Designing a minibinder for a bacterial HpcH/HpaI aldolase/citrate lyase domain protein

This site on the bacterial HpcH/HpaI aldolase/citrate lyase domain-containing protein mixes strand backbone, which needs hydrogen-bond partners, with nonpolar side chains flanked by charges. An 80-residue binder has to suit all three at once. The structures and binding effects here are model predictions, and experiments might show otherwise.

Target sequence: MSNIKEIAKSSNRLEALHFGVADYAASLRARTVVIGGLNPDYPGDQWHHGLSQLVMTCRAYGLRAIDGPFGDFKDPDAYIASAKRAAAIGIEGKWAIHPSQIDLANKVFSPPAAEVNRAKKILEELDKAAKEGKGAAQLDGRMIDAASARMAKNIVNINKLIESK

Starting binder: GYSLEEAKKLLEDFIARFRGLVQVYQFPLDDDDVDEAADRLRDYAREKTKKMNFRAYVEVSQGDDGEYYVSIELRRKRLN

Backbone model:
Amino acid sequence: MSNIKEIAKSSNRLEALHFGVADYAASLRARTVVIGGLNPDYPGDQWHHGLSQLVMTCRAYGLRAIDGPFGDFKDPDAYIASAKRAAAIGIEGKWAIHPSQIDLANKVFSPPAAEVNRAKKILEELDKAAKEGKGAAQLDGRMIDAASARMAKNIVNINKLIESK
Amino acid sequence: GYSLEEAKKLLEDFIARFRGLVQVYQFPLDDDDVDEAADRLRDYAREKTKKMNFRAYVEVSQGDDGEYYVSIELRRKRLN
């Protein structure tokens, strides 16, 4: 199994862990053509396991989880795809090695307005249901409950932090 | 690589554009005294972020190519 030192780069007083994709790939002797990129001979995400281990560690210790660099800065679609795969499993940010990648990371790792608005509606409907003595409600034909509220609060709080600067 | 003055401008641009919870921006640095340049960048970053809800962390490293690189991490303070 992967060693945390092989997956992550950190300081002595940890508040975040970074996925060291180049060192990770080298340690595994993985075949890749671009730092942080995928080998097309493999149908999945070559970095999924390392990134998942990083996320689990970060959640366990209250650390920010940061994906490593993507070397081909002339391919913004590939950067976005890589960032979206990481975000889907709980990564919170990504390295940029060219100024063009800063806004690409912003696009992926900031909650879209539609998600924020739905999260607010979920909280409103569950607050209303709680005042009626209920533990669940519906929104748009789907059940929502306390677990929905927890996820919605996270989205609203993240957006509030980003907007407040 | 970039000079110290150019690095300060890249840092300001990064701070102004930063959205989200955490991001790292890395670029090459060309300076006669990289440790001193890193300290000056840290001081500059601290000044530029002092009224914001995120912090800047600056590190300098030497790549396999022998060149020096600056990594600037912007990380928002936690909600709790």

Each trial alters the current lead, initially the starting binder. Substituted residues belong to the binder, and the residues they touch belong to the target.

1. What does R19N+M52L+E73M do? Loop residue R19 contacts N106, M52 grazes K165, and strand residue E73 hydrogen-bonds to H18 and touches I66. Prediction: binding weakens greatly. N19 keeps N106 and adds S110, but M73 loses the hydrogen bond and the binder shifts. No single cause stands out.

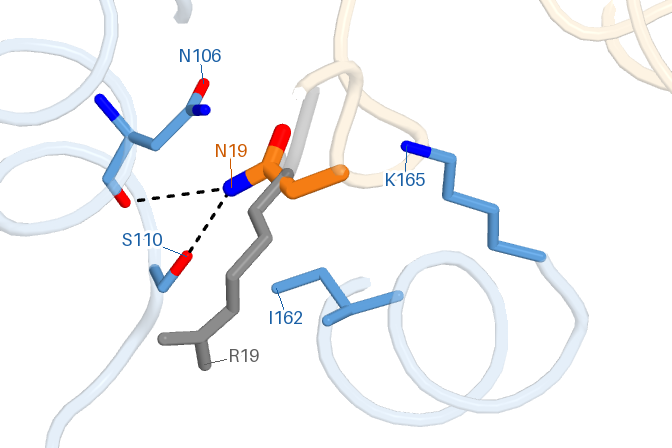
R19N near target N106 and S110, with the old side chain gray, the new one orange and target residues blue. Dashes in these pictures mark polar contacts in a single prediction; the text goes by what most predictions agree on, which may be fewer bonds.

2. How does G20A+Q23L+Q26H fare? Loop residue G20 skims F109. On the first strand, Q23 contacts I102, A105 and N106, while Q26 touches W95 and pairs with A96's backbone. Prediction: the complex is stabilized, making this the current lead. A20 rests on F109, L23 on G93 and A105, and H26 adds I97. Binder V24 gains a backbone hydrogen bond with K94, so nonpolar packing and longer strand pairing may both contribute.

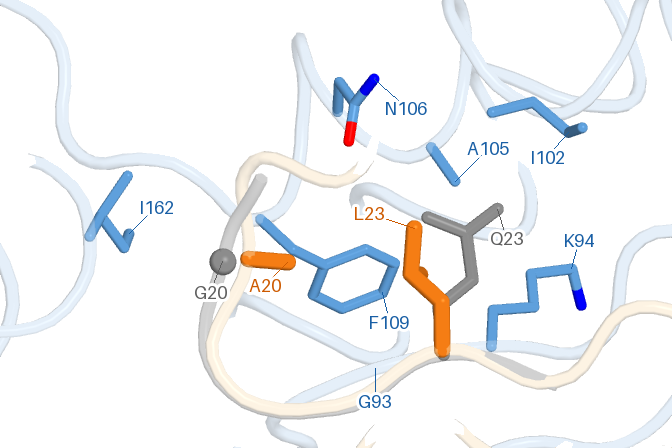
Q23L and G20A near target G93, A105 and F109.

3. What follows from R19L+H26L+Y57R? R19 contacts N106 and I162, H26 lies against W95 and I97, and Y57, on the second strand, touches N12. Prediction: the set is severely damaging, leaving no reliable binding arrangement. With three contact points altered, the cause is unresolved.

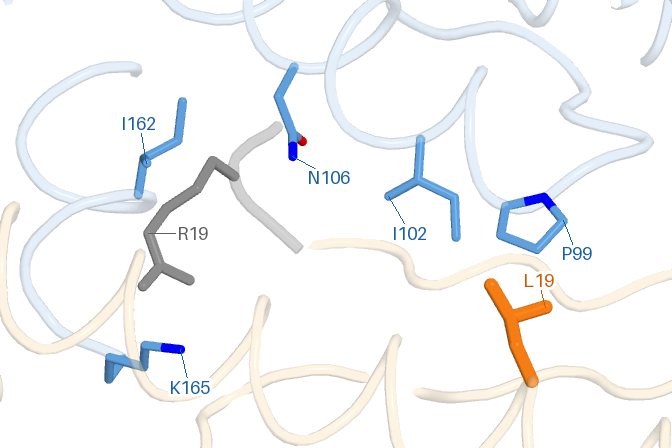
R19L overlaid on the earlier pose, near target N106 and I162.

4. What is the effect of L21I+R75T+R76I? Loop residue L21 touches I158 and L161. On the third strand, R75 forms a salt bridge with E15 and R76 lies on L161 and I162. Prediction: the set is tolerated, and the lead stays. I21 touches I158 and R64, T75 hydrogen-bonds to R64, and I76 keeps both nonpolar partners. The salt bridge appears replaceable.

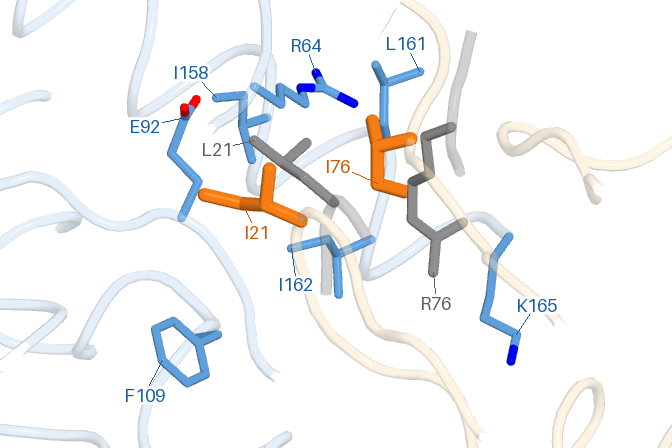
L21I and R76I near target R64, I158, L161 and I162.

5. What happens with F14Y+A20L+R76E? Helix residue F14 covers I102, A20 meets F109, and R76 spans L161 and I162. Prediction: computed binding goes down. Y14 retains I102 and L20 adds A105 and N106, but E76 only brushes L161. A short, charged side chain probably suits that greasy patch poorly.

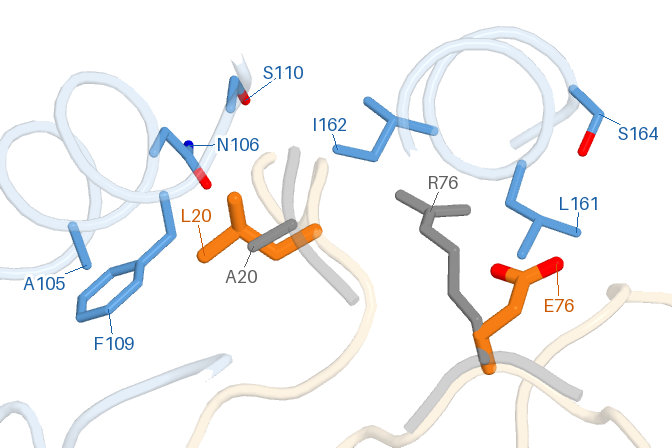
A20L and R76E near target F109, L161 and I162.

6. How does the complex respond to A20T+L23Y+V24K? A20 touches F109, L23 meets G93 and A105, and V24 sits on I66 and W95. Prediction: it is strongly destabilized, with no dependable pose. Burying lysine's charge or crowding the strand with tyrosine could be responsible.

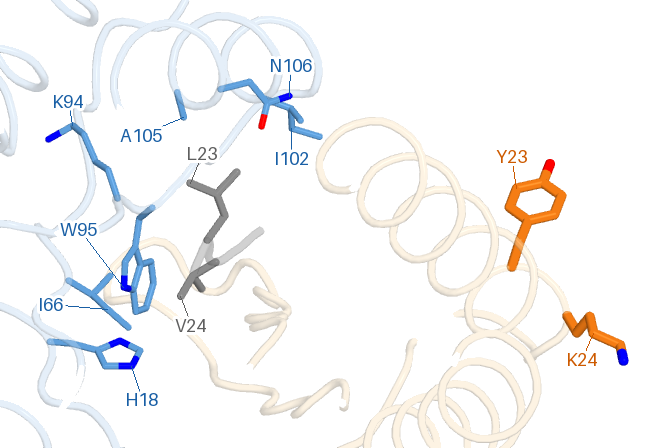
V24K and L23Y overlaid on the earlier pose, near target I66, W95 and A105.

7. What comes of F18Y+E73S+R76F? Loop residue F18 grazes N106 and K165, E73 hydrogen-bonds to S11 and H18, and R76 covers L161 and I162. Prediction: binding is essentially unchanged, so the lead remains. Y18 contacts K165, S73 loses both hydrogen bonds, and F76 keeps its partners while adding K165. Position 76 seems to accept varied nonpolar shapes.

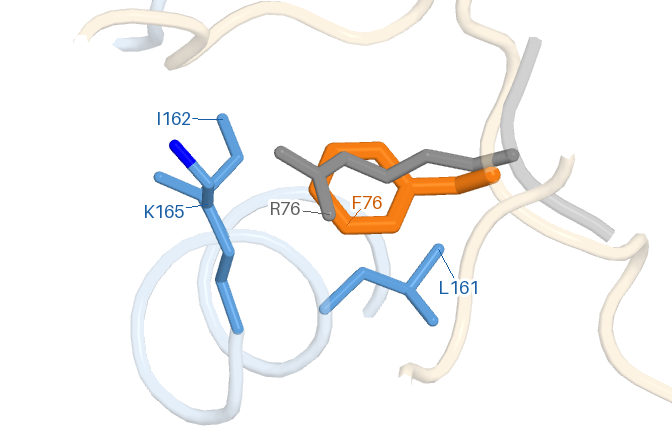
R76F near target L161, I162 and K165.

8. What does V24A+E73K+K77R do? V24 touches I66 and W95, E73 bonds to S11 and H18, and loop residue K77 skims L161. Prediction: the effect is strongly negative, and no convincing complex emerges. Charge reversal at 73 is one plausible cause.

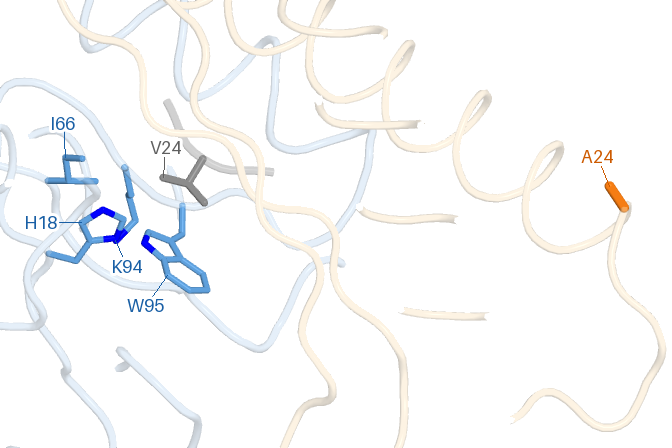
V24A overlaid on the earlier pose, near target I66 and W95.

9. How does V22W+L23K+R75K fare? Strand residue V22 contacts I66 and E92, L23 meets G93 and A105, and R75 engages S11, E15, A16 and R64. Prediction: binding falls sharply, leaving the binder's placement uncertain. Bulk at 22 or charge at 23 may obstruct strand pairing.

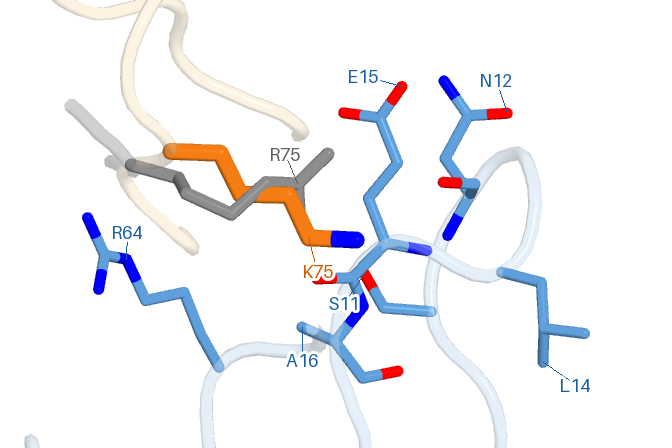
R75K overlaid on the earlier pose, near target S11, E15 and R64.

10. What follows from F18W+L21F+V24N? F18 grazes N106 and K165, L21 touches I158 and L161, and V24 covers I66 and W95 while pairing with K94 and A96. Prediction: the complex is greatly destabilized. The binder shifts, F21 reaches F109 and I162, and N24 loses I66 and K94. The larger ring may displace the loop, while asparagine likely matches the nonpolar surface poorly.

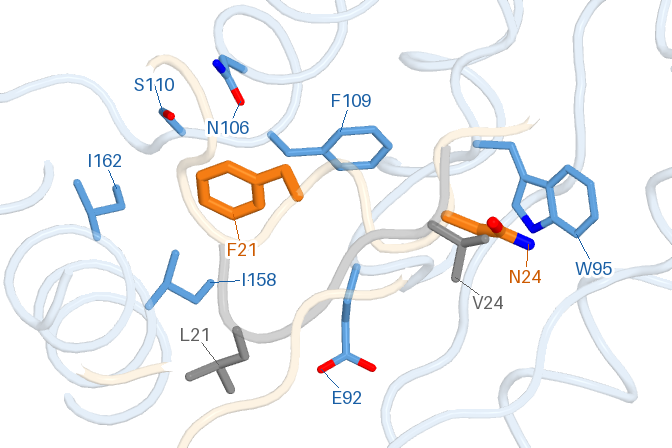
L21F and V24N near target W95, F109 and I162, with the old binder overlaid on the new pose.

11. What is the effect of F14V+Y57H+R76K? F14 touches I102, Y57 touches N12, and R76 lies on L161 and I162. Prediction: binding weakens. K76 adds hydrogen bonds to I162 and S164, but H57 makes no lasting contact. V14 still meets I102, perhaps covering it less fully.

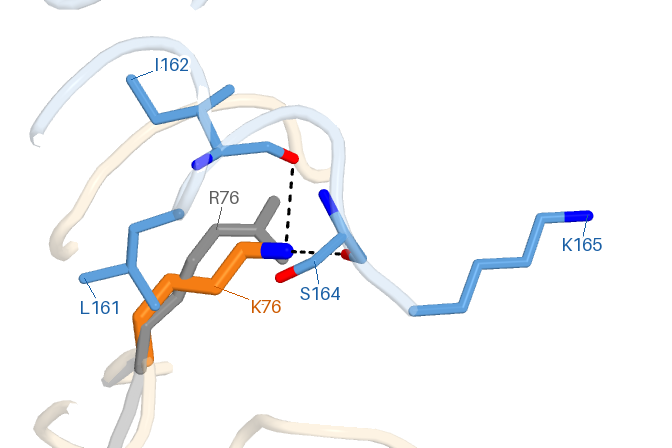
R76K near target L161, I162 and S164.

12. What happens with L23F+E73D+R75L? L23 meets G93 and A105, E73 bonds to S11 and H18, and R75 pairs with E15. Prediction: the set is highly damaging. D73 keeps its bonds, L75 loses the salt bridge, and F23 spreads across K94, A96, I102 and A105. Binder V24 loses its backbone bond with K94, suggesting that the ring disturbs strand pairing.

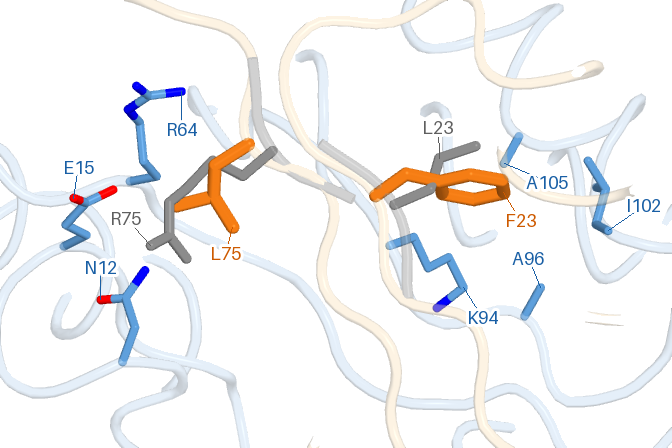
L23F and R75L near target E15, K94 and A105.

13. What comes of Y25F+S71T+R76M? On the first strand, Y25 contacts A96, H98, P99 and I102. On the third, S71 grazes W95 and R76 covers L161 and I162. Prediction: the set is advantageous and becomes the current lead. F25 keeps the same partners, T71 settles on W95, and M76 touches L161 and K165. Less polar contact surfaces may explain the gain, though the credit cannot be divided.

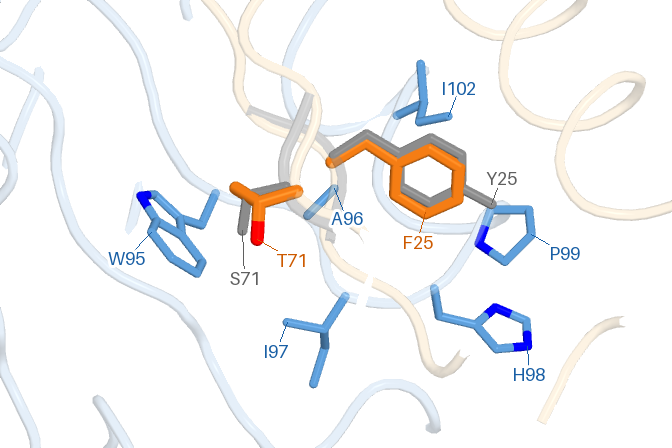
Y25F and S71T near target W95, H98, P99 and I102.

14. How does L21A+L23N+V24T fare? L21 now contacts R64, E92, I158 and L161, L23 meets A105, and V24 covers I66 and W95. Prediction: computed binding drops steeply. A21 retains only I158, N23 makes glancing contacts, and T24 loses I66 and the K94 backbone bond. Smaller or more polar side chains probably loosen the interface's center.

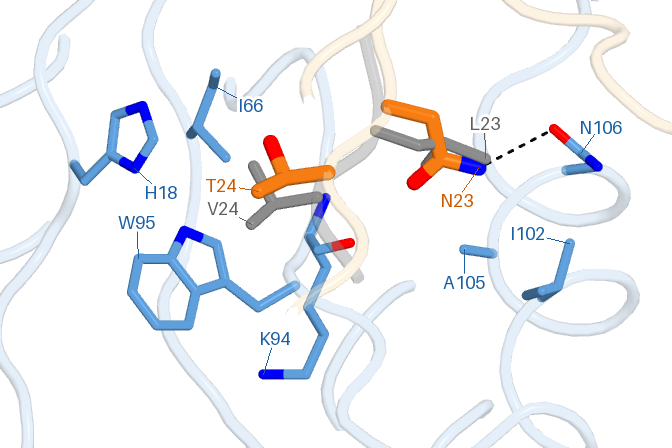
V24T and L23N near target I66, K94, W95 and A105.

15. What does I15N+R17K+F25L do? In the helix, I15's backbone bonds to K165, and R17 engages P99, I102, D103 and N106. F25 touches A96, H98, P99 and I102. Prediction: the effect is neutral, and the lead stands. N15 keeps the backbone bond, K17 preserves a salt bridge with D103, and L25 retains A96 and I102. These contacts apparently suffice.

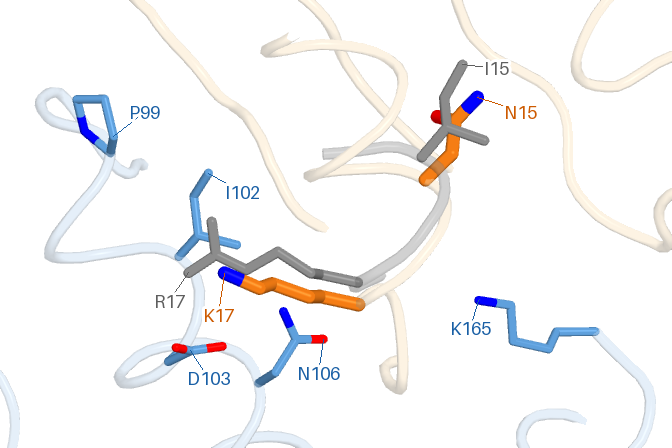
R17K and I15N near target D103, N106 and K165.

16. What follows from R17G+F18Y+V24A? R17 forms a salt bridge with D103, F18's backbone bonds to K165, and V24 covers I66 and W95. Prediction: the set is tolerated without replacing the lead. G17 keeps only a backbone bond to N106, and Y18 still bonds to K165. A24 loses I66 but preserves pairing with K94 and A96. That pairing may matter more than side-chain size, and V24A alone is unlikely to explain trial 8.

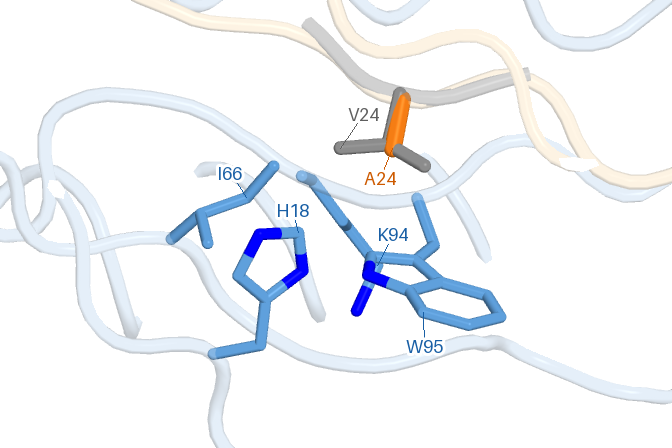
V24A near target I66, K94 and W95.

17. What happens with F14L+F25L+R78M? F14 touches I102, F25 spans A96, H98, P99 and I102, and loop residue R78 sits near the like-charged R64. Prediction: binding weakens. L14 keeps I102, L25 loses H98 and P99, and M78 rests on R64. Since trial 15 tolerates F25L, the cause may be another substitution, or losing both rings over I102.

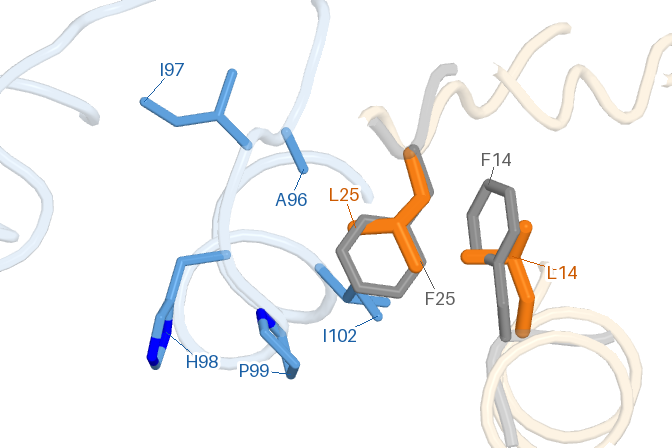
F25L and F14L near target H98, P99 and I102.

The best design comes from trial 13 and carries G20A+Q23L+Y25F+Q26H+S71T+R76M. It is predicted to bind far more strongly than the starting binder, with a confidently modelled interface.

Final binder: GYSLEEAKKLLEDFIARFRALVLVFHFPLDDDDVDEAADRLRDYAREKTKKMNFRAYVEVSQGDDGEYYVTIELRMKRLN

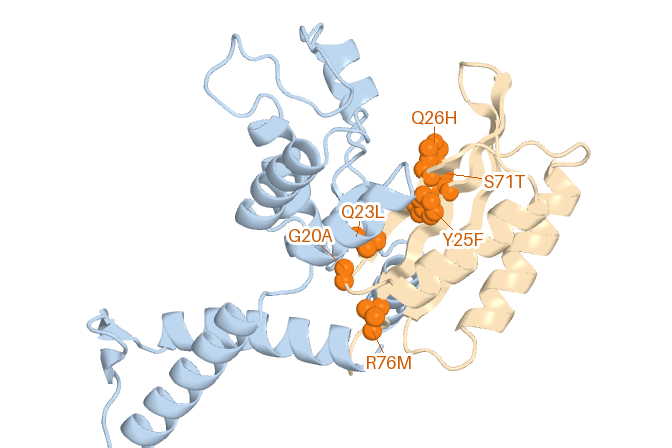
The final complex, with the target pale blue, the binder pale orange and side chains that differ from the start as orange spheres.

The predictions favor a binder strand whose positions 24 and 26 pair with the backbone of target K94 and A96. Around it they favor compact nonpolar side chains: alanine at 20 against F109, leucine or isoleucine at 21 against I158, valine at 22 against I66, leucine at 23 against A105, and valine or alanine at 24 against W95. Phenylalanines at 14 and 25 cover target I102, histidine at 26 and threonine at 71 meet W95, and methionine at 76 lies on L161. Arginine at 19, beside target N106, is worth keeping, while the salt bridges from 17 and 75 appear dispensable.

The predictions disfavor aromatic bulk at binder positions 21 to 23, lysine or asparagine at 23, polar side chains at 24, glutamate at 76 and replacement of F14. Each warning rests on substitutions made together, so none is an isolated effect.